Side-chain swaps in a minibinder against a DUF1877 domain-containing protein

The target was a DUF1877 domain-containing protein.

Target sequence: MGNLYDYYAAADDAQALGIFEDGRVDDRFGTVGLKGVDPFALLGAIEAALTGVPEEQVEAAPRFCELLSDPHHEGHWLVSLTDTLRDALALAGSSRLEEAASAWTLTEDGAGHDAELIADFLERLADLARDAGQCGLYCGISL

Starting binder sequence: QRREEREELLEQMREKFEEMMEQLFEEANRRGGNEEERDRLEEAFRILRRLFARAYRSLMRQQ

Folding the sequences together gives this model.
């Protein structure tokens, strides 16, 4: 129905690409899914809210939604998340995540979205970040 | 020269993204859209534009 965004952890980019290319998800960490909200629209604002770093600086980081897969693939791509976001999510309490979700829904990108649903996603993503430790986080994009 | 090679790669990427954008536009026209499908396609256009921008930045960082 909507576009799909699947978040998962991997030890490095090569492992993340292997999982992405094989279509398998490593059961050790599981996968966190989101529909209808892409990482470009959401994660810059969330990282900025959690860290205090201006969003423009967050989005300029090399690892922010860095395209790892072949750009010529149709409708299916892999991007990275920053380690800063992983660490900020792992440390954030539920009230910080709820506040970040609510603030995002007041932005142009977030308008019309349900803050409770976004907060639930952020809680699940934070659980993934805590479970993953020093593993990187990634997002598979399926149009 | 490195600048010339970079410009060729960027042009190839731009052409591919334009082809994908055209395919999405043609799909939208053929289907006629309810609001849900229009929202999905608008999201896809935004994603493609941003993926191209990220690929461009990655190429500009290469030495």
């Amino acid at each position: 129905m909507g576009n799909l965004y699947d978040y998962y952890a991997a030890a490095d980019d090569a492992q993340a690409l292997g999982i992405f290319e094989d279509g398998r998800v490593d059961d050790r960490f599981g996968t966190v899914g989101l529909k209808g909200v892409d990482p470009f629209a959401l994660l810059g604002a969330i990282e900025a809210a959690l860290t205090g770093v201006p969003e423009e600086q967050v989005e300029a980081a090399p690892r922010f939604c860095e395209l790892l897969s072949d750009p010529h693939h149709e409708g299916h791509w892999l991007v990275s998340l920053t380690d800063t976001l992983r660490d900020a999510l792992a440390l954030a309490g539920s009230s910080r995540l709820e506040e970040a979700a609510s603030a995002w829904t007041l932005t142009e990108d977030g308008a019309g979205h349900d803050a409770e649903l976004i907060a639930d996603f952020l809680e699940r993503l934070a659980d993934l970040a805590r479970d993953a430790g020093q593993c990187g986080l990634y997002c598979g994009i399926s149009l | 020269q490195r600048r010339e090679e970079r410009e060729e790669l960027l042009e190839q990427m731009r052409e591919k993204f334009e082809e994908m954008m055209e395919q999405l536009f043609e799909e939208a026209n053929r289907r006629g859209g309810n609001e849900e499908e229009r929202d999905r396609l608008e999201e896809a256009f935004r994603i493609l534009r941003r993926l191209f921008a990220r690929a461009y930045r990655s190429l500009m960082r290469q030495q």

All structures and effects on binding described here were computed by a structure prediction model, and none was measured in a laboratory.

Trial 1. Binder Arg40 was swapped to Phe and Arg54 to Met. Arg40 had touched target Gly2 and Asn3, while Arg54 had lain against target Phe40 and hydrogen-bonded to the target backbone at Glu59, Ala61, Pro62 and Phe64. When these swaps were introduced, the predicted complex was about as tight as before, and the starting design remained the incumbent. Both replacements still touched the target, which perhaps offset the lost hydrogen bonds.

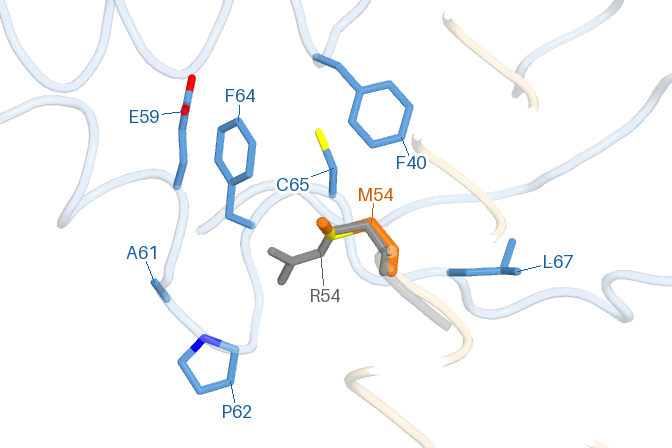
Arg54 to Met, with the old side chain gray, the new one orange and target residues, including Phe40 and Phe64, blue. These views use one predicted model apiece and draw its polar contacts as dashes; the text goes by what most predictions agree on, which may be fewer bonds.

Trial 2. Binder Glu43 became Ser, Arg54 became Val and Arg57 became Ile. Glu43 had hydrogen-bonded to target Asn3, Tyr5 and Val37, Arg54 had held the target backbone, and Arg57 had grazed target Glu59 and Ala60. Against the incumbent, the variant was predicted to bind more weakly and was dropped. It could not be placed reliably on the target, so contacts offered no explanation.

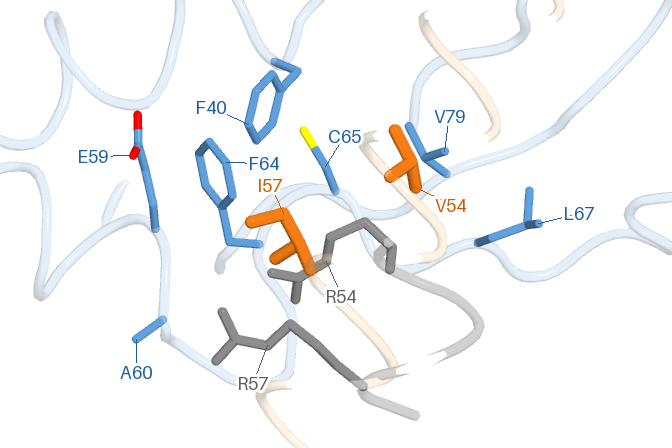
Arg54 to Val and Arg57 to Ile, near target Phe40, Glu59 and Ala60.

Trial 3. Binder Lys16, resting against target His72 from the first helix, was swapped to Arg. Once this was introduced, the modelled interaction persisted essentially unaltered. Arg16 added a salt bridge to target Glu74, apparently worth little, and was not kept.

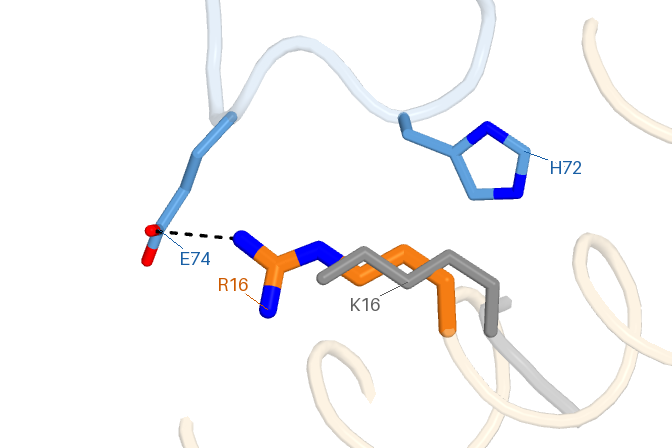
Lys16 to Arg, beside target His72 and Glu74.

Trial 4. Binder Arg46, which formed a salt bridge from the second helix to target Asp38, became Gln. Predicted binding stayed put, as did the incumbent. Gln46 only brushed that aspartate, but binder Arg50 switched to it from target Asp109, possibly compensating.

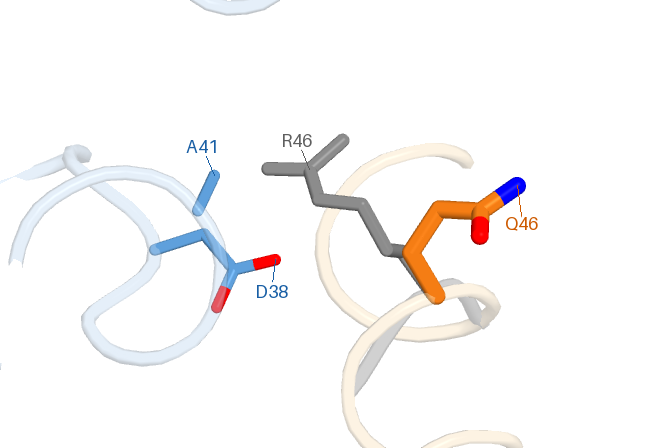
Arg46 to Gln, near target Asp38 and Ala41.

Trial 5. Binder Arg50 and Leu51 both became Ile. Arg50 had engaged target Phe40 and Asp109, and Leu51 had covered target Phe40, Leu67 and Trp77. With both swaps introduced, the complex was predicted to be no tighter or weaker, and the incumbent stood. The isoleucines preserved the hydrophobic contacts, suggesting that the polar bonds of Arg50 were dispensable.

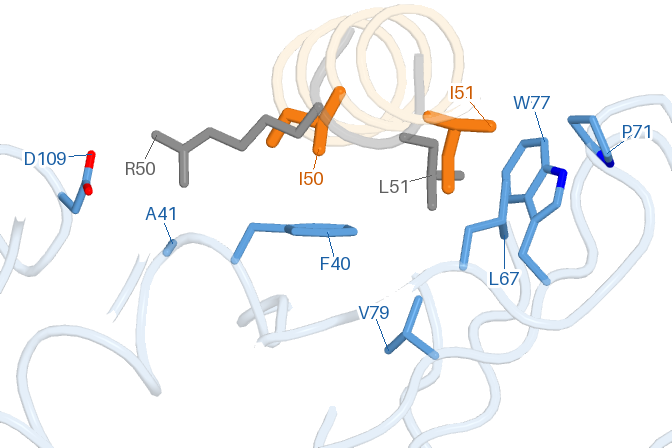
Arg50 to Ile and Leu51 to Ile, near target Phe40, Leu67 and Trp77.

Trial 6. Binder Ile47, lying against target Tyr5, Asp38 and Ile141, was shortened to Val. Compared with the incumbent, the variant was predicted to bind tighter and replaced it. Val47 exchanged target Tyr5 for Leu143, while binder Glu43 and Arg50 lost some hydrogen bonds. The smaller side chain may have let the helix settle differently, although the contacts did not clearly explain the gain.

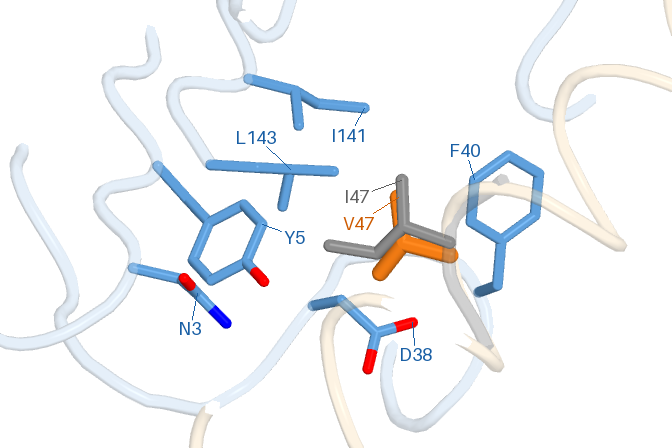
Ile47 to Val, among target Tyr5, Asp38, Ile141 and Leu143.

Trial 7. Binder Met13, touching target Pro71, became Leu, and binder Leu51, touching target Phe40 and Trp77, became Ile. Once these were introduced, the predicted interaction strengthened, and both were carried forward. Both positions retained their partners, and Ile51 also reached target Leu67. Binder Val47 and Ala55 gained target Trp77 and Pro71, respectively. Fuller hydrophobic packing was the likely reason, though neither swap was tested alone.

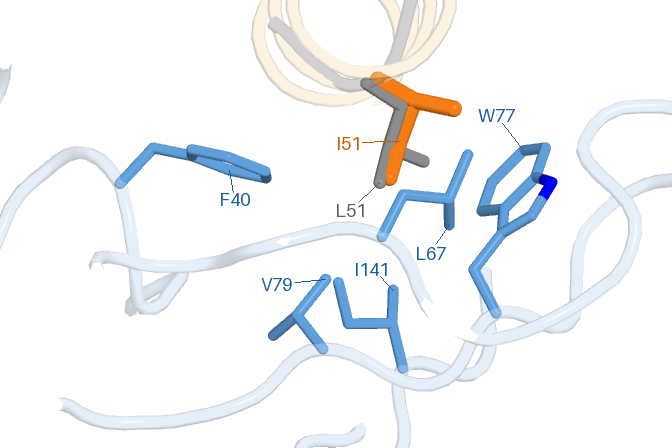
Leu51 to Ile, facing target Phe40, Leu67 and Trp77.

Trial 8. Binder Glu43 was swapped to Trp. It had sat among target Asn3, Tyr5 and Gly36, hydrogen-bonding to the tyrosine, close to the like charge of target Asp38. Predicted binding went down sharply, and the swap was discarded. No dependable bound arrangement emerged; the bulky indole probably did not fit this polar site.

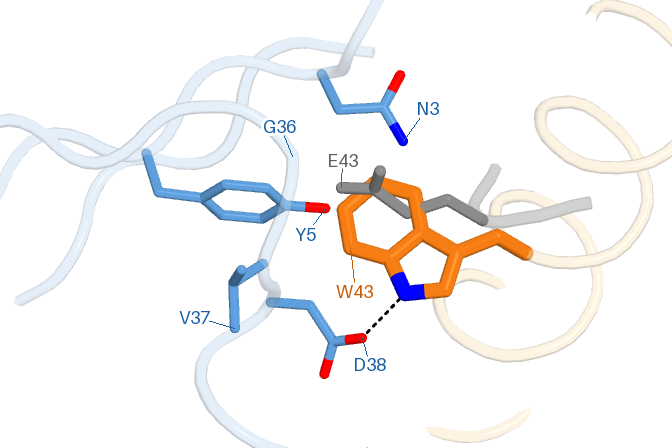
Glu43 to Trp, near target Asn3, Tyr5 and Asp38.

Trial 9. Binder Lys16 became Thr, Glu43 became Gln and Ser58 became Gln. Lys16 had touched target His72 and paired with target Glu74, Glu43 had lain by target Tyr5 and Asp38, and Ser58 had lacked a stable partner. When the three were introduced, the predicted complex was tighter, and this design became the incumbent. Thr16 hydrogen-bonded to target His72, Gln43 to target Asn3, Tyr5 and the Gly36 backbone, and Gln58 to the backbone of target Leu67. Both the added bonds and the removal of charge repulsion could have contributed.

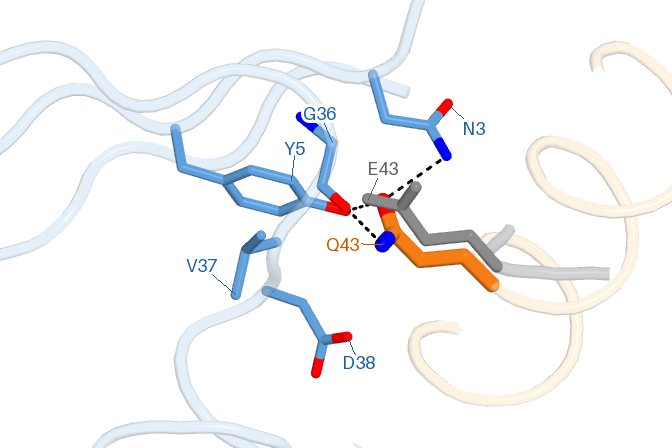
Glu43 to Gln, among target Asn3, Tyr5, Gly36 and Asp38.

Trial 10. Binder Thr16, hydrogen-bonded to target His72, became Gln, and binder Ala55, against target Pro71, became Val. Relative to the incumbent, the variant was expected to bind more weakly and was set aside. Gln16 bonded to the histidine's backbone, and Val55 still met the proline. Binder Met20 left target Trp77 as binder Phe17 reached it, suggesting that the extra bulk had shifted the first helix.

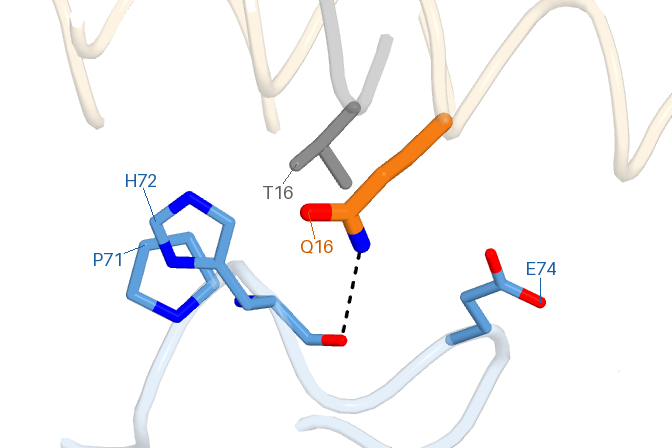
Thr16 to Gln, beside target Pro71, His72 and Glu74.

Trial 11. Binder Glu11, which had no lasting contact with the target, became Ala. Once this was introduced, the computed interaction remained much the same, and the swap was not retained. Ala11 also lay clear of the target, which probably explained the indifference.

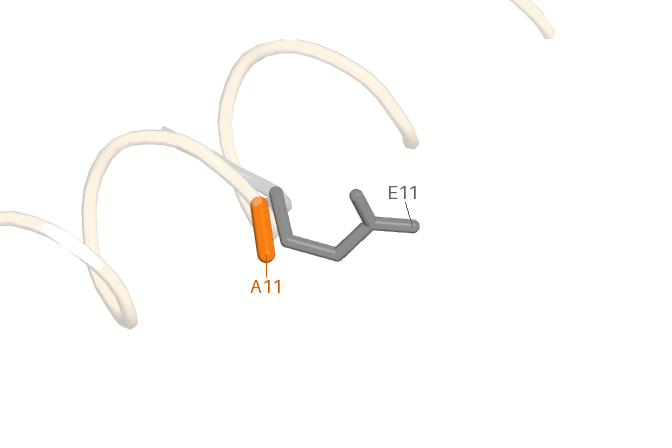
Glu11 to Ala, with no target residue near enough to draw.

Trial 12. Binder Glu19 became Arg, Arg50 became Ile and Arg54 became Gln. Glu19 had faced the like charge of target Glu74, while Arg50 had touched target Phe40 and Arg54 had bonded to the backbone of target Phe64. With these swaps predicted binding went up, and all three were kept. Arg19 formed a salt bridge with target Glu74, Ile50 stayed on the phenylalanine, and Gln54 hydrogen-bonded to the backbone of target Cys65 and Leu67. Turning repulsion into attraction and engaging that strand both plausibly helped, but their shares could not be separated.

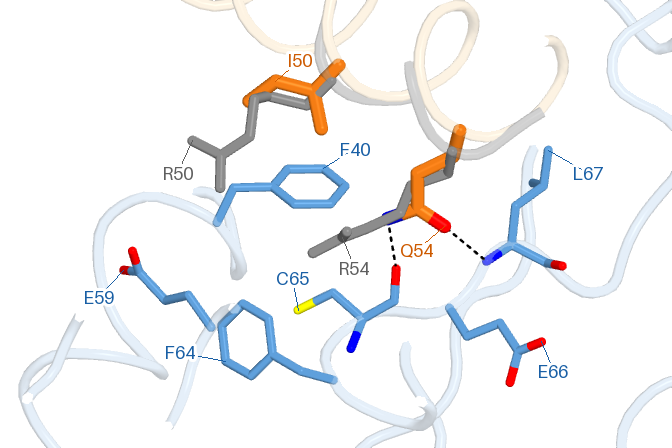
Arg54 to Gln and Arg50 to Ile, near target Phe40, Cys65 and Leu67.

Trial 13. Binder Arg6 became Met, Gln12 became Ser and Phe52 became Leu. Arg6 had been away from the interface, Gln12 had grazed target His72, and Phe52 had rested on target Pro71. When these were introduced, the predicted complex was far weaker, and the incumbent stayed. Met6 remained unengaged, Ser12 took over the hydrogen bond to target His72 from binder Thr16, and Leu52 lost the proline. Aromatic rings stack well on proline, so that loss was a plausible cause, as was the rerouted bond.

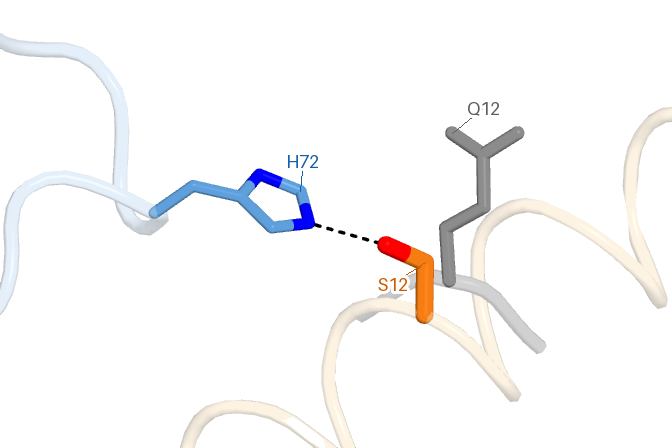
Gln12 to Ser, beside target His72.

Trial 14. Binder Gln12 became Ser, Gln23 became Asn and Leu24 became Tyr. The glutamines had lightly touched target His72 and Glu74, respectively, and Leu24 had lacked a steady partner. Set against the incumbent, the variant was predicted to bind more weakly and was rejected. Asn23 still skimmed the glutamate, and Tyr24 replaced binder Ala44 on target Leu143. Ser12 again took the histidine bond from binder Thr16, and binder Phe52 lost target Pro71, hinting at a disturbance shared with the previous trial.

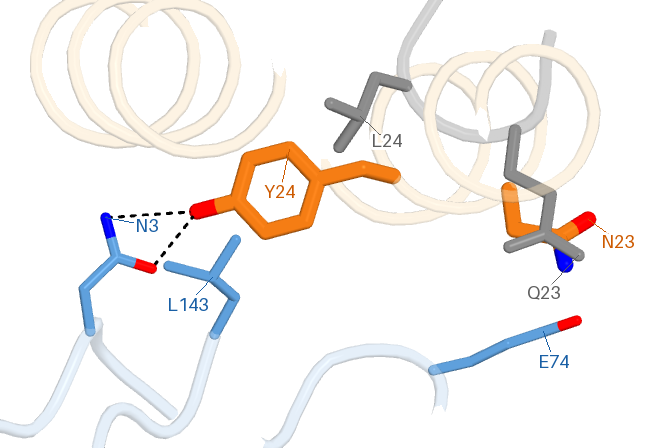
Leu24 to Tyr and Gln23 to Asn, near target Asn3, Glu74 and Leu143.

Trial 15. Binder Glu37 became Asp, Asp39 became Arg and Arg40 became Asp. Only Arg40 had engaged the target, at Gly2 and Asn3. Once these were introduced, the modelled interaction was largely unaltered, and none was adopted. Arg39 grazed target Gly112 and His113, while Asp40 kept the backbone hydrogen bond to target Asn3, which presumably needed no particular side chain.

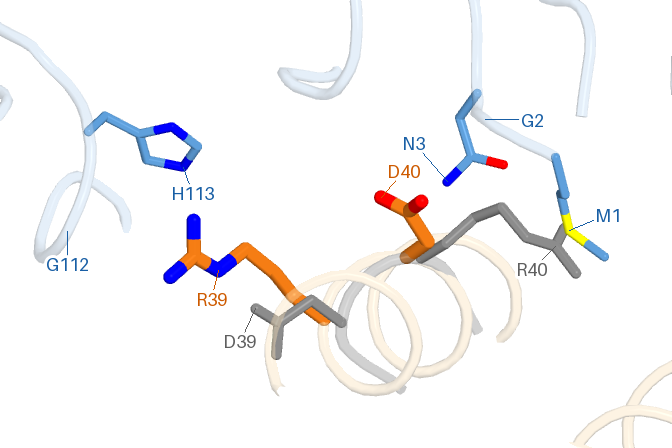
Arg40 to Asp and Asp39 to Arg, near target Gly2, Asn3 and His113.

Trial 16. Binder Glu37, outside the interface, was swapped to Asp alone. Predicted binding stayed level, leaving the incumbent in place. The shorter acid likewise found no target partner, the likely reason for its neutrality.

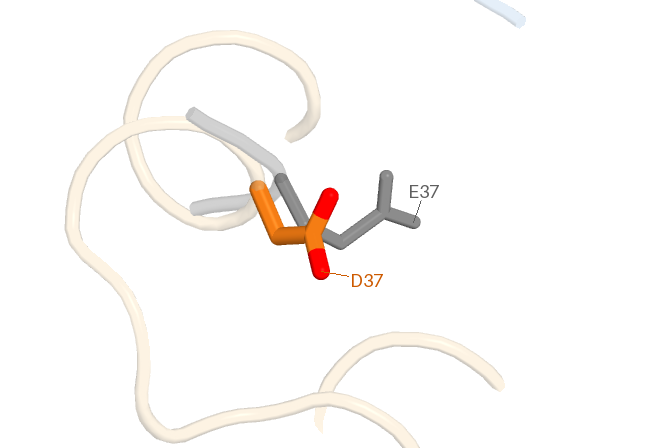
Glu37 to Asp, with no target residue within drawing range.

Trial 17. Binder Arg40, next to target Gly2 and Asn3, was swapped to Asp alone. When this was introduced, predicted affinity was scarcely different, and the arginine was retained. The glycine contact disappeared, but the backbone bond survived and binder Arg31 met target Met1, again suggesting a tolerant position.

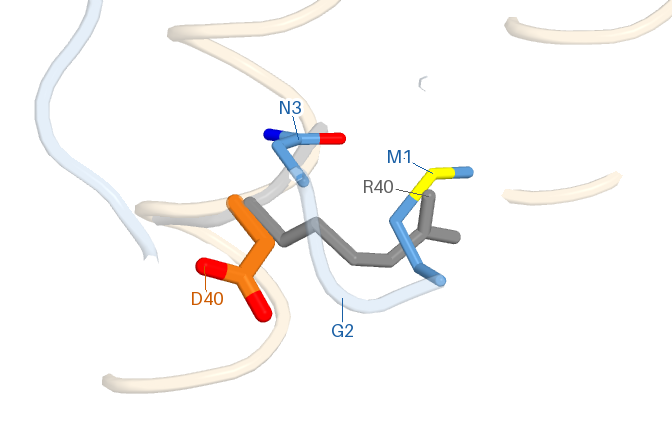
Arg40 to Asp, beside target Met1, Gly2 and Asn3.

Trial 18. Binder Met20 became Arg, Phe52 became Asn and Arg61 became Met. Met20 had lain against target Glu74 and Trp77 and Phe52 against target Pro71, whereas Arg61 no longer had a stable partner. Versus the incumbent, the variant was predicted to bind far more weakly and was discarded. Arg20 kept only the glutamate, Asn52 and Met61 made no lasting contact, and binder Thr16 lost its bond to target His72. Replacing two hydrophobic side chains with polar ones probably loosened this region.

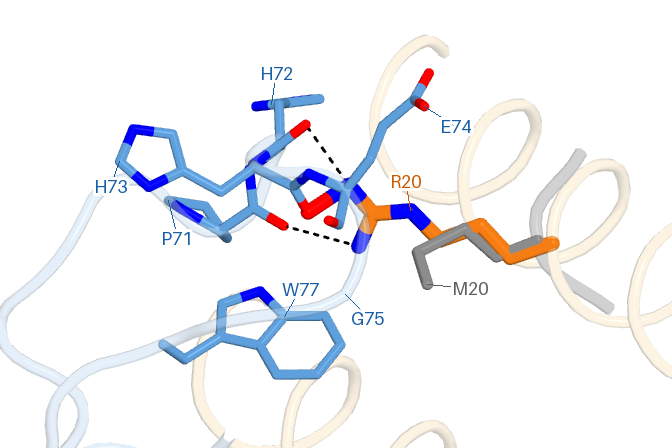
Met20 to Arg, near target His72, Glu74 and Trp77.

Trial 19. Binder Glu8 became Arg, Thr16 became Asp and Gln43 became Glu. Glu8 had been unengaged, Thr16 had touched target His72 and Glu74, and Gln43 had bonded to target Asn3, Tyr5 and Gly36. Once these were introduced, the predicted interaction weakened, and they were dropped. Arg8 stayed unengaged, Asp16 lost target Glu74, and binder Phe52 left target Pro71. Glu43 lost the glycine bond and sat near target Asp38. Placing acids near target acids was a likely cost.

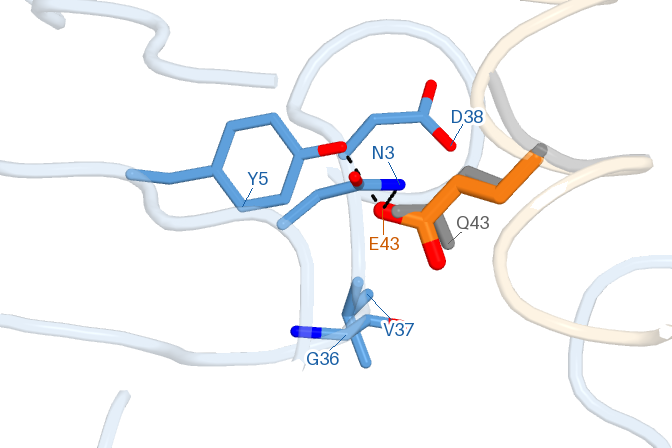
Gln43 to Glu, among target Asn3, Tyr5, Gly36 and Asp38.

The best design was that of trial 12, predicted to bind far better than the start. It carried Leu13, Thr16, Arg19, Gln43, Val47, Ile50, Ile51, Gln54 and Gln58.

Final binder sequence: QRREEREELLEQLRETFERMMEQLFEEANRRGGNEEERDRLEQAFRVLRIIFAQAYRQLMRQQ

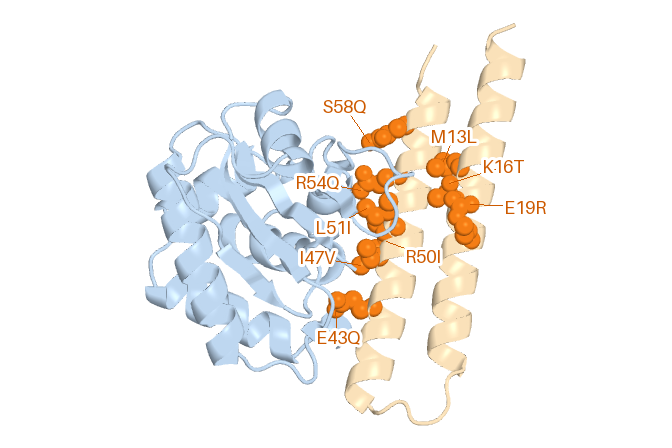
The final complex, with the target pale blue, the binder pale orange and the changed side chains as orange spheres.

The predictions favored a compact hydrophobic face on the second helix, with binder Ala44, Val47, Leu48, Ile50 and Ile51 covering target Phe40, Leu67, Trp77 and Leu143. Binder Met20 extended it over target Trp77, while binder Leu13, aromatic Phe52 and small Ala55 surrounded target Pro71. Around this face they favored neutral hydrogen-bonding side chains: Thr16 for target His72, Gln43 for target Asn3 and Tyr5, and Gln54 and Gln58 for the target backbone around Leu67. Binder Arg19 and the more dispensable Arg46 supplied positive charge opposite target Glu74 and Asp38.

The predictions disfavored Trp at binder position 43, and designs with acids at 16 and 43, extra bulk at 16 and 55, Ser at 12, or the loss of Met20 or Phe52. Apart from the tryptophan, these warnings rested on combined swaps. Binder positions 11, 37 and 40 tolerated the changes tried.